Scientist: The target is the PCI domain of human 26S proteasome non-ATPase regulatory subunit 13: SYYKDALRFLGCVDIKDLPVSEQQERAFTLGLAGLLGEGVFNFGELLMHPVLESLRNTDRQWLIDTLYAFNSGNVERFQTLKTAWGQQPDLAANEAQLLRKIQLLCLMEMTFTRPANHRQLTFEEIAKSAKITVNEVELLVMKALSVGLVKGSIDEVDKRVHMTWVQP

The starting design is an 83-residue minibinder: SGLSLYEIIKGFYKDIKDYENHIKVLMKVKKENPDPNIYEKGMKAVKEAYKELKREAKSKKERKRAEEFRRVMKKIVKFVFLN

Modelled complex:
Amino acid sequence: SYYKDALRFLGCVDIKDLPVSEQQERAFTLGLAGLLGEGVFNFGELLMHPVLESLRNTDRQWLIDTLYAFNSGNVERFQTLKTAWGQQPDLAANEAQLLRKIQLLCLMEMTFTRPANHRQLTFEEIAKSAKITVNEVELLVMKALSVGLVKGSIDEVDKRVHMTWVQP
Amino acid sequence: SGLSLYEIIKGFYKDIKDYENHIKVLMKVKKENPDPNIYEKGMKAVKEAYKELKREAKSKKERKRAEEFRRVMKKIVKFVFLN
């Protein structure tokens, strides 16, 4: 994909040999591609890349902040950042896609932070963290199962999710 | 396999809560058998399987399990086939 190929290319280049304006443009384009890219659920490599520092303390700082919100699955933070990312046309046009994506990341983070032998999540916990209603939890979990982000089962009677694995 | 949609869905009764398996199986059915009416056929299959399971139920526990099957299968069929 474009995102993975671009990230690999930047790992092969000494970024201090690039003009600052080029660093900024490449970082910005790559950040947007990561947020919007289908199948992109890991942001650690990008967030650790020196090229992203070219956006720090600029009018594009919000992109770094948004990437951190995605990496931690912090739906609330993402929503408070809307005054900034909502001004970017590609992100604004895809708000529903972005929201669904960070909600999946939220579920993954909730699963990852639990000890492996205690990965049971209540519907209420998921709804609160992902900022959805309890009635929407099953759909979110089914989506995560369908794309292979988690493995487990859903107990709709007891309103609990039993996770056995999460994508690192 | 040559199993009908009804037979596939009824078979999920063995492990109602295994959403992952059921989603994967039904996604494969949808991919291999494009059908604009697959949602309606899936819901009909759920209804027919439920009626048989309820008729066969001999205890309160079995009737509750049949009800769980109906609720869960309707959600999975909607998720996989309605999109």

Where do they meet?

Colleague: The target offers a helical face bearing E138, L139, M142, K143, L145 and S146, a strand from K151 to D155, and a loop with E156 and V157. The binder approaches with helices 2 and 4 and the loop before helix 2. All structures and binding outcomes here are computed rather than measured.

Scientist: The first trial is R71K in binder helix 4, where the arginine forms a salt bridge with target E156. Is the prediction a stronger binder, a weaker binder or no change?

Colleague: Probably a weaker binder, so R71 stays. The lysine finds no lasting partner, and binder V72 also loses its packing against E156. Lysine keeps the charge, but may lack the reach and broad hydrogen-bonding tip of arginine.

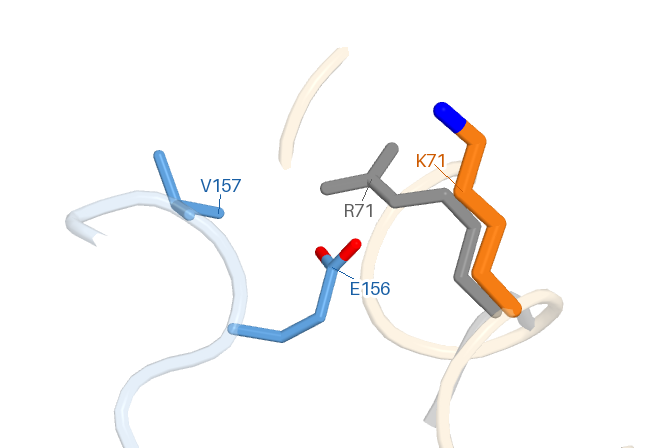
R71K is shown near target E156 and V157, with the old side chain gray, the new one orange and target residues blue. Only one of the repeated predictions is pictured each time, with dashes for its possible hydrogen bonds; the text follows the consensus of the predictions, so the two can differ.

Scientist: S1G changes the binder's first residue, which has no steady contact with the target. What is the predicted impact on binding strength?

Colleague: It increases, and this becomes the working design. Glycine makes no steady contact either, so the contacts at this position don't explain the gain.

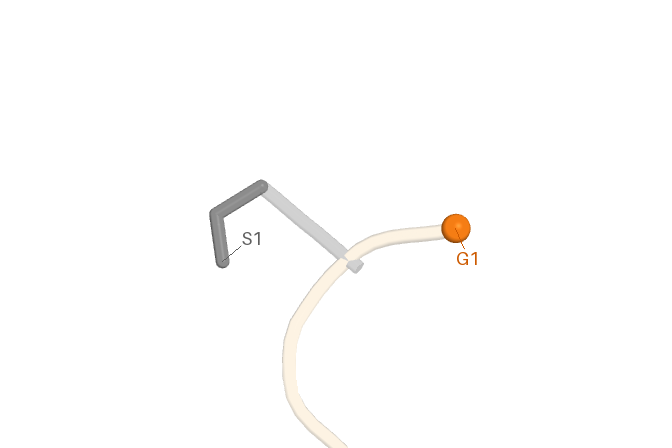
S1G is shown with the old binder overlaid on the new pose and no target residue near enough to draw.

Scientist: Binder D18, in the loop before helix 2, also lacks a regular target partner. With D18L, would predicted binding get stronger?

Colleague: No, it would weaken greatly, so the swap is dropped. Leucine gains no partner, but its neighbours rearrange. Binder K17 loses a backbone hydrogen bond to target I154 and its packing on D155. Binder Y19 gives up its hydrogen bond to target E138 for one to the I154 backbone, and settles against L145 and S153. The aspartate may help shape this loop for meeting the strand.

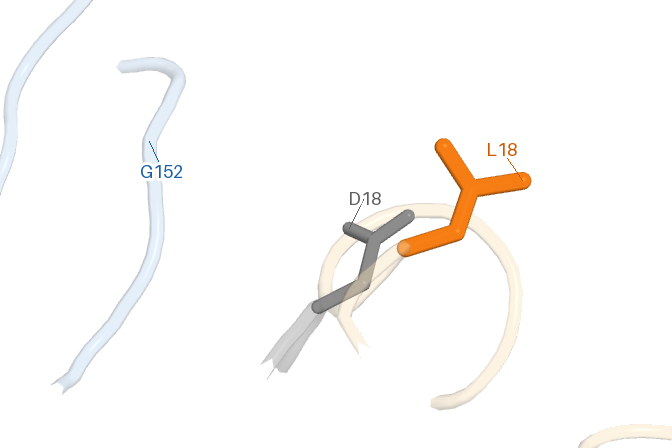
D18L is shown with target G152.

Scientist: Take K10L+I23L+E56K. Binder I23, in helix 2, rests against target M142 and S146, while K10 in helix 1 and E56 in helix 3 are outside the interface. Relative to the working design, is modelled binding tighter or looser?

Colleague: Much looser, and none of the swaps is kept. The binder has no reliable placement, so there are no new contacts to interpret. Leucine branches differently from isoleucine and may fit poorly against M142, but the other swaps could also be responsible.

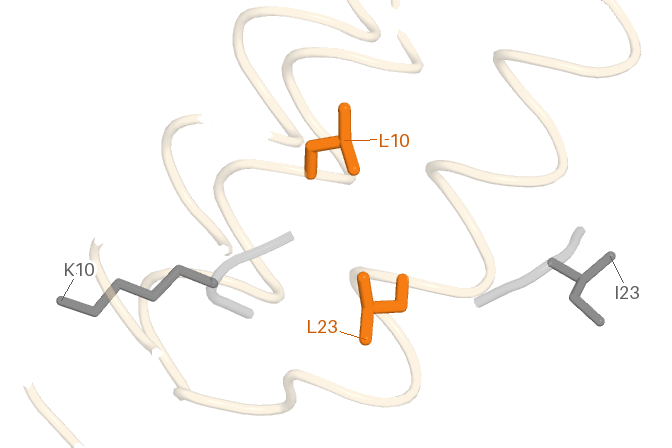
I23L and K10L are shown with the old binder overlaid on the new pose and no target residue in range.

Scientist: How would you sort I23A alone, at that same contact with target M142 and S146: stronger, weaker or unchanged?

Colleague: Far weaker in the prediction, so I23 stays. Again no convincing complex emerges. This time the position is isolated, which suggests that alanine's single methyl group cannot replace the hydrophobic bulk that covers M142.

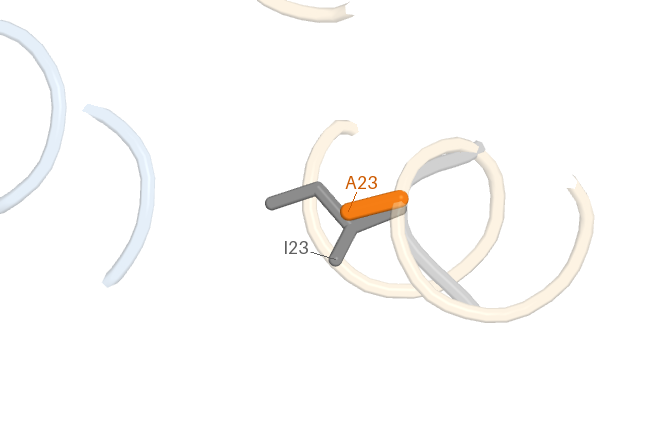
I23A is shown with the old binder overlaid on the new pose and no target residue close by.

Scientist: Next is E20Y+I23Y+K75Y. In binder helix 2, E20 lies against target L145 and K151 and hydrogen-bonds to the G152 backbone, while I23 meets M142 and S146. Binder K75, in helix 4, forms salt bridges with target E138 and E156. What happens to binding strength?

Colleague: It is predicted to fall sharply, with no dependable binding position, and the working design stands. Three aromatic rings may crowd the site, and K75Y removes a positive charge facing two acidic residues. These effects can't be separated.

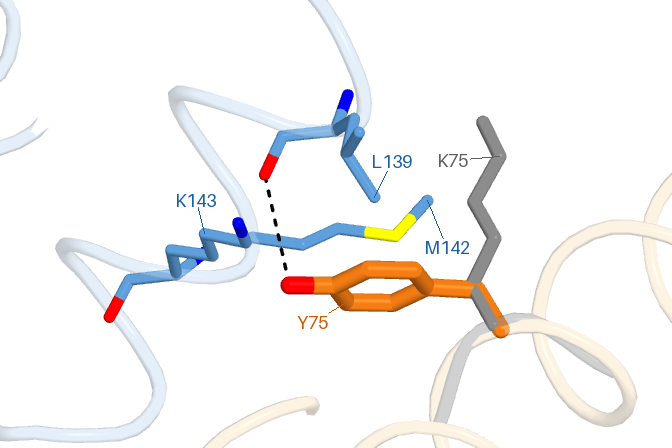
K75Y is shown with target L139, M142 and K143, with the old binder overlaid on the new pose.

Scientist: Consider K17V+E20W+E68T. Binder K17 meets target I154 and D155, and E20 meets L145, K151 and G152. Binder E68, in helix 4, touches target V157 and sits near the like charges of D155 and E156. Would these swaps strengthen binding?

Colleague: No, computed binding stays about the same, and they aren't adopted. V17 keeps the backbone bond to I154 and lies along target S153 to D155. W20 still covers L145 and K151 but lacks the G152 bond. T68 retains V157 without the charge repulsion. Gains and losses may cancel.

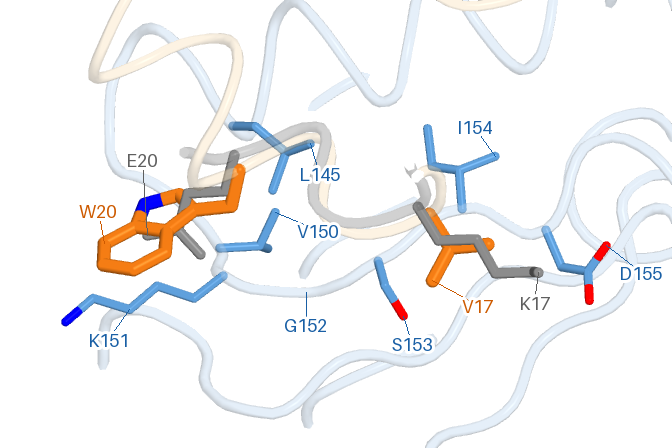
K17V and E20W are shown with target L145 and the stretch from V150 to D155.

Scientist: K17G+K54L+E68R again changes the binder residue touching target I154 and D155 and the glutamate beside the acidic pair. Binder K54, in helix 3, has no stable target contact. Stronger, weaker or no change?

Colleague: Essentially no predicted change, so the working design remains. G17 loses the D155 packing but holds the I154 bond, which needs no side chain. R68 leans on target E156 and V157 and forms a salt bridge with E156, which also gains a hydrogen bond from binder Y19. However, binder R71 and K75 lose their bridges to E156, and E20 loses its G152 bond. The interface seems to trade interactions.

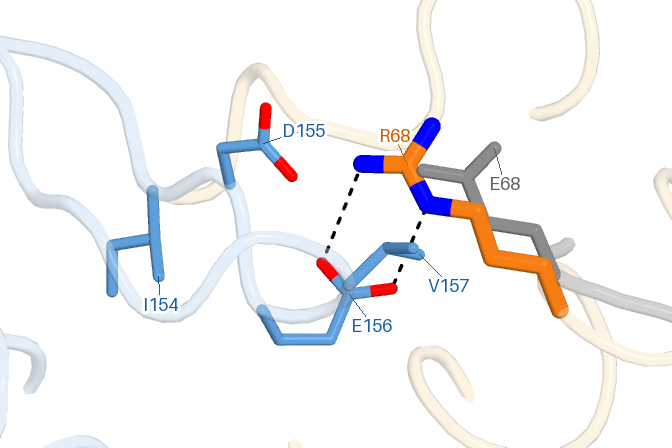
E68R is shown with target I154, D155, E156 and V157.

Scientist: Now D15R+E68R+F79L. Binder D15 is a loop residue off the interface, E68 faces target D155 to V157, and F79 in helix 4 spans target L139, M142, K143 and S146. Tighter or looser than the working design?

Colleague: Predicted to be far looser, with no trustworthy pose, so the set is discarded. E68R was tolerated in the previous combination, which points toward the other two swaps. Leucine may cover the target helix less well than a broad ring, or D15R may disturb the loop.

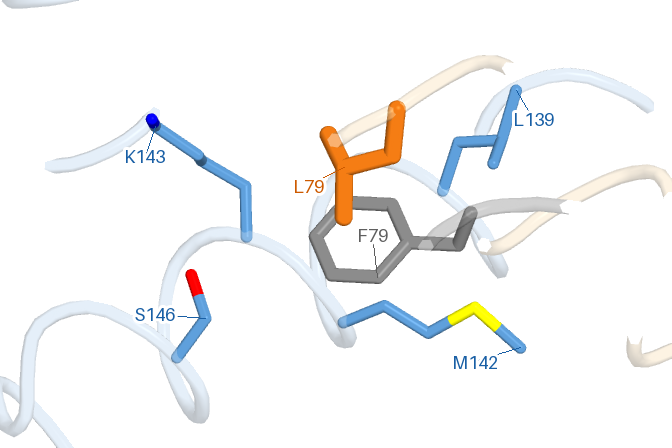
F79L is shown with target L139, M142, K143 and S146.

Scientist: K17L+E20I+K75Y replaces two binder residues along the target strand and the lysine paired with target E138 and E156. Which bin does it fall in: stronger, weaker or unchanged?

Colleague: Much weaker, as modelled, and nothing carries forward. The binder's placement becomes uncertain. Both sets containing K75Y fare badly, consistent with a need for that charge, but both also change E20 and a further interface residue.

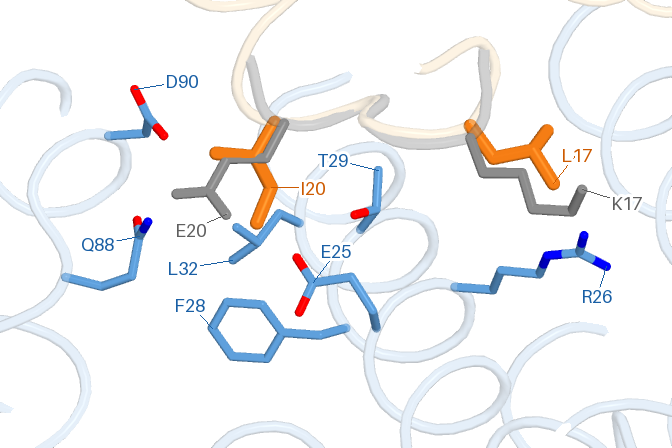
E20I and K17L are shown near target residues including E25, R26, F28 and T29, with the old binder overlaid on the new pose.

Scientist: In I9F+F12M+K17G, binder I9 and F12 sit in helix 1 without steady target contacts, while K17 bonds to target I154 and touches D155. What is the effect on binding strength?

Colleague: Predicted strength increases, and all three swaps enter the working design. F9 and M12 remain off the interface, G17 keeps only the backbone bond, and binder I23 loses touch with target S146. Those contacts don't account for the gain. Since K17G also appeared in a neutral set, altered packing of helix 1 within the binder is a possible cause, though no swap is isolated.

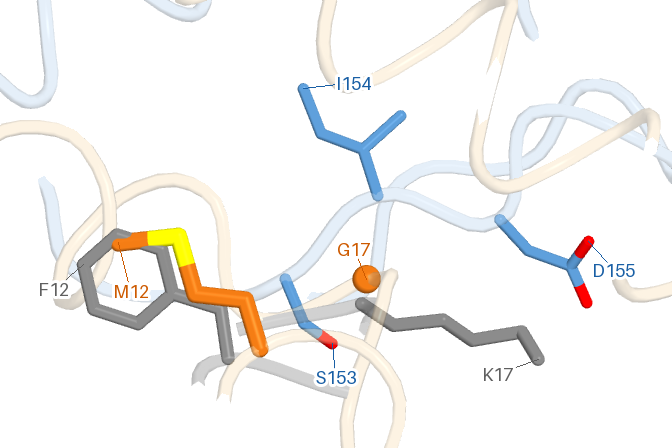
K17G and F12M are shown with target S153, I154 and D155.

Scientist: Binder G17 now contacts only the backbone of target I154. If the binder carried G17L, would it bind more strongly?

Colleague: No, binding is expected to weaken severely, with no well-defined complex, so the swap is rejected. Lysine, valine and glycine have all supported the backbone bond, so neither size nor hydrophobicity alone is an obvious explanation. Leucine's particular shape may suit this loop poorly.

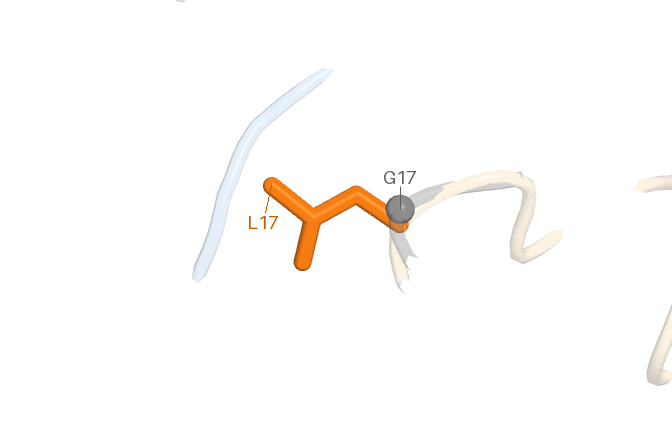
G17L is shown with the old binder overlaid on the new pose and no target residue within drawing distance.

Scientist: What about G17K+M27K+E68R? Binder G17 has its bond to target I154, M27 in helix 2 only grazes target S146, and E68 touches target V157 near the negative D155. Tighter or looser than the working design?

Colleague: Tighter in the prediction, and all three are kept. K17 retains the backbone bond and packs against I154 and D155. K27 hydrogen-bonds to both the side chain and backbone of S146. R68 forms salt bridges with target D155 and E156 and still touches V157. Binder Y19 gains packing on target E138 and I23 regains S146, although R71 and K75 lose their E156 bridges. Turning repulsion into attraction and anchoring S146 plausibly help, but E68R also appeared in neutral and poor sets, so the credit belongs to the combination.

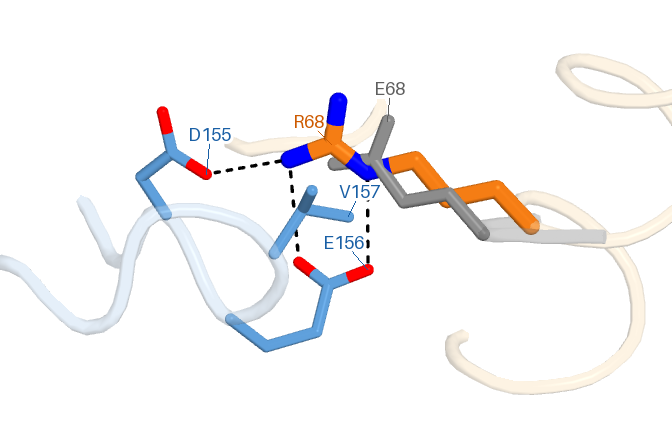
E68R is shown with target D155, E156 and V157.

Scientist: K17M+R68L+V72N alters binder K17 on target I154 and D155, R68 on the acidic pair, and V72, which rests against target E156 from helix 4. What does that do to binding strength?

Colleague: Computed strength drops steeply, with no credible docking, and the swaps are left out. Removing two positive charges beside an acidic patch is a likely contributor, and asparagine may also unsettle helix 4.

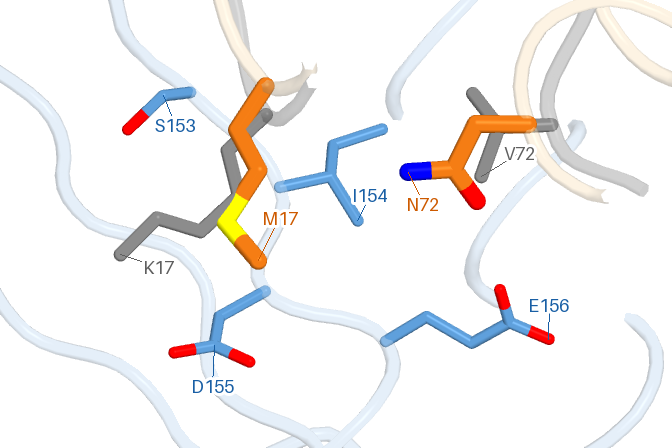
K17M and V72N are shown with target S153, I154, D155 and E156.

Scientist: Which design is best overall?

Colleague: The one carrying S1G+I9F+F12M+M27K+E68R, with position 17 back to lysine. Its interface is confidently modelled, and it is predicted to bind far better than the start: GGLSLYEIFKGMYKDIKDYENHIKVLKKVKKENPDPNIYEKGMKAVKEAYKELKREAKSKKERKRAERFRRVMKKIVKFVFLN

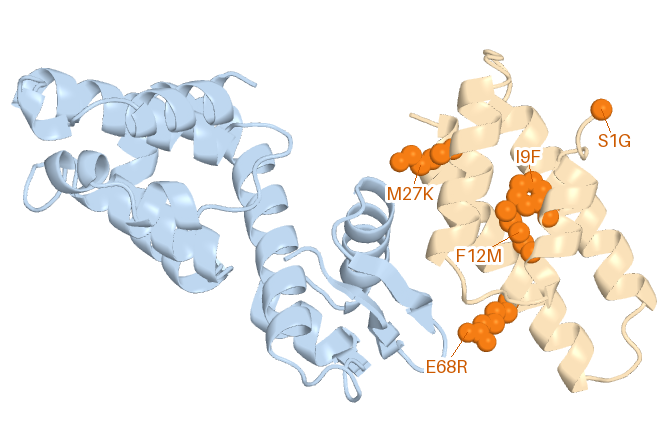
The final complex is shown with the target pale blue, the binder pale orange and side chains that differ from the start as orange spheres.

Scientist: So what does this target want from a binder?

Colleague: The predictions favor hydrophobic cover over target M142, supplied by aromatic Y19 and F79 and branched I23, with the clearest evidence for I23. Around that they favor hydrogen bonds: binder Y19 to target E138, E20 to G152, K27 to S146, and the backbone of position 17 to I154. Long, positive side chains suit the target's acidic residues, with binder R68 facing D155 and E156 and K75 facing E138, while the small, nonpolar V72 rests against E156.

They disfavor alanine at binder position 23, leucine at 17 or 18, and probably lysine at 71. Shrinking F79 or removing the positive charge at 68 or 75 looks risky too, though that evidence comes only from combined swaps.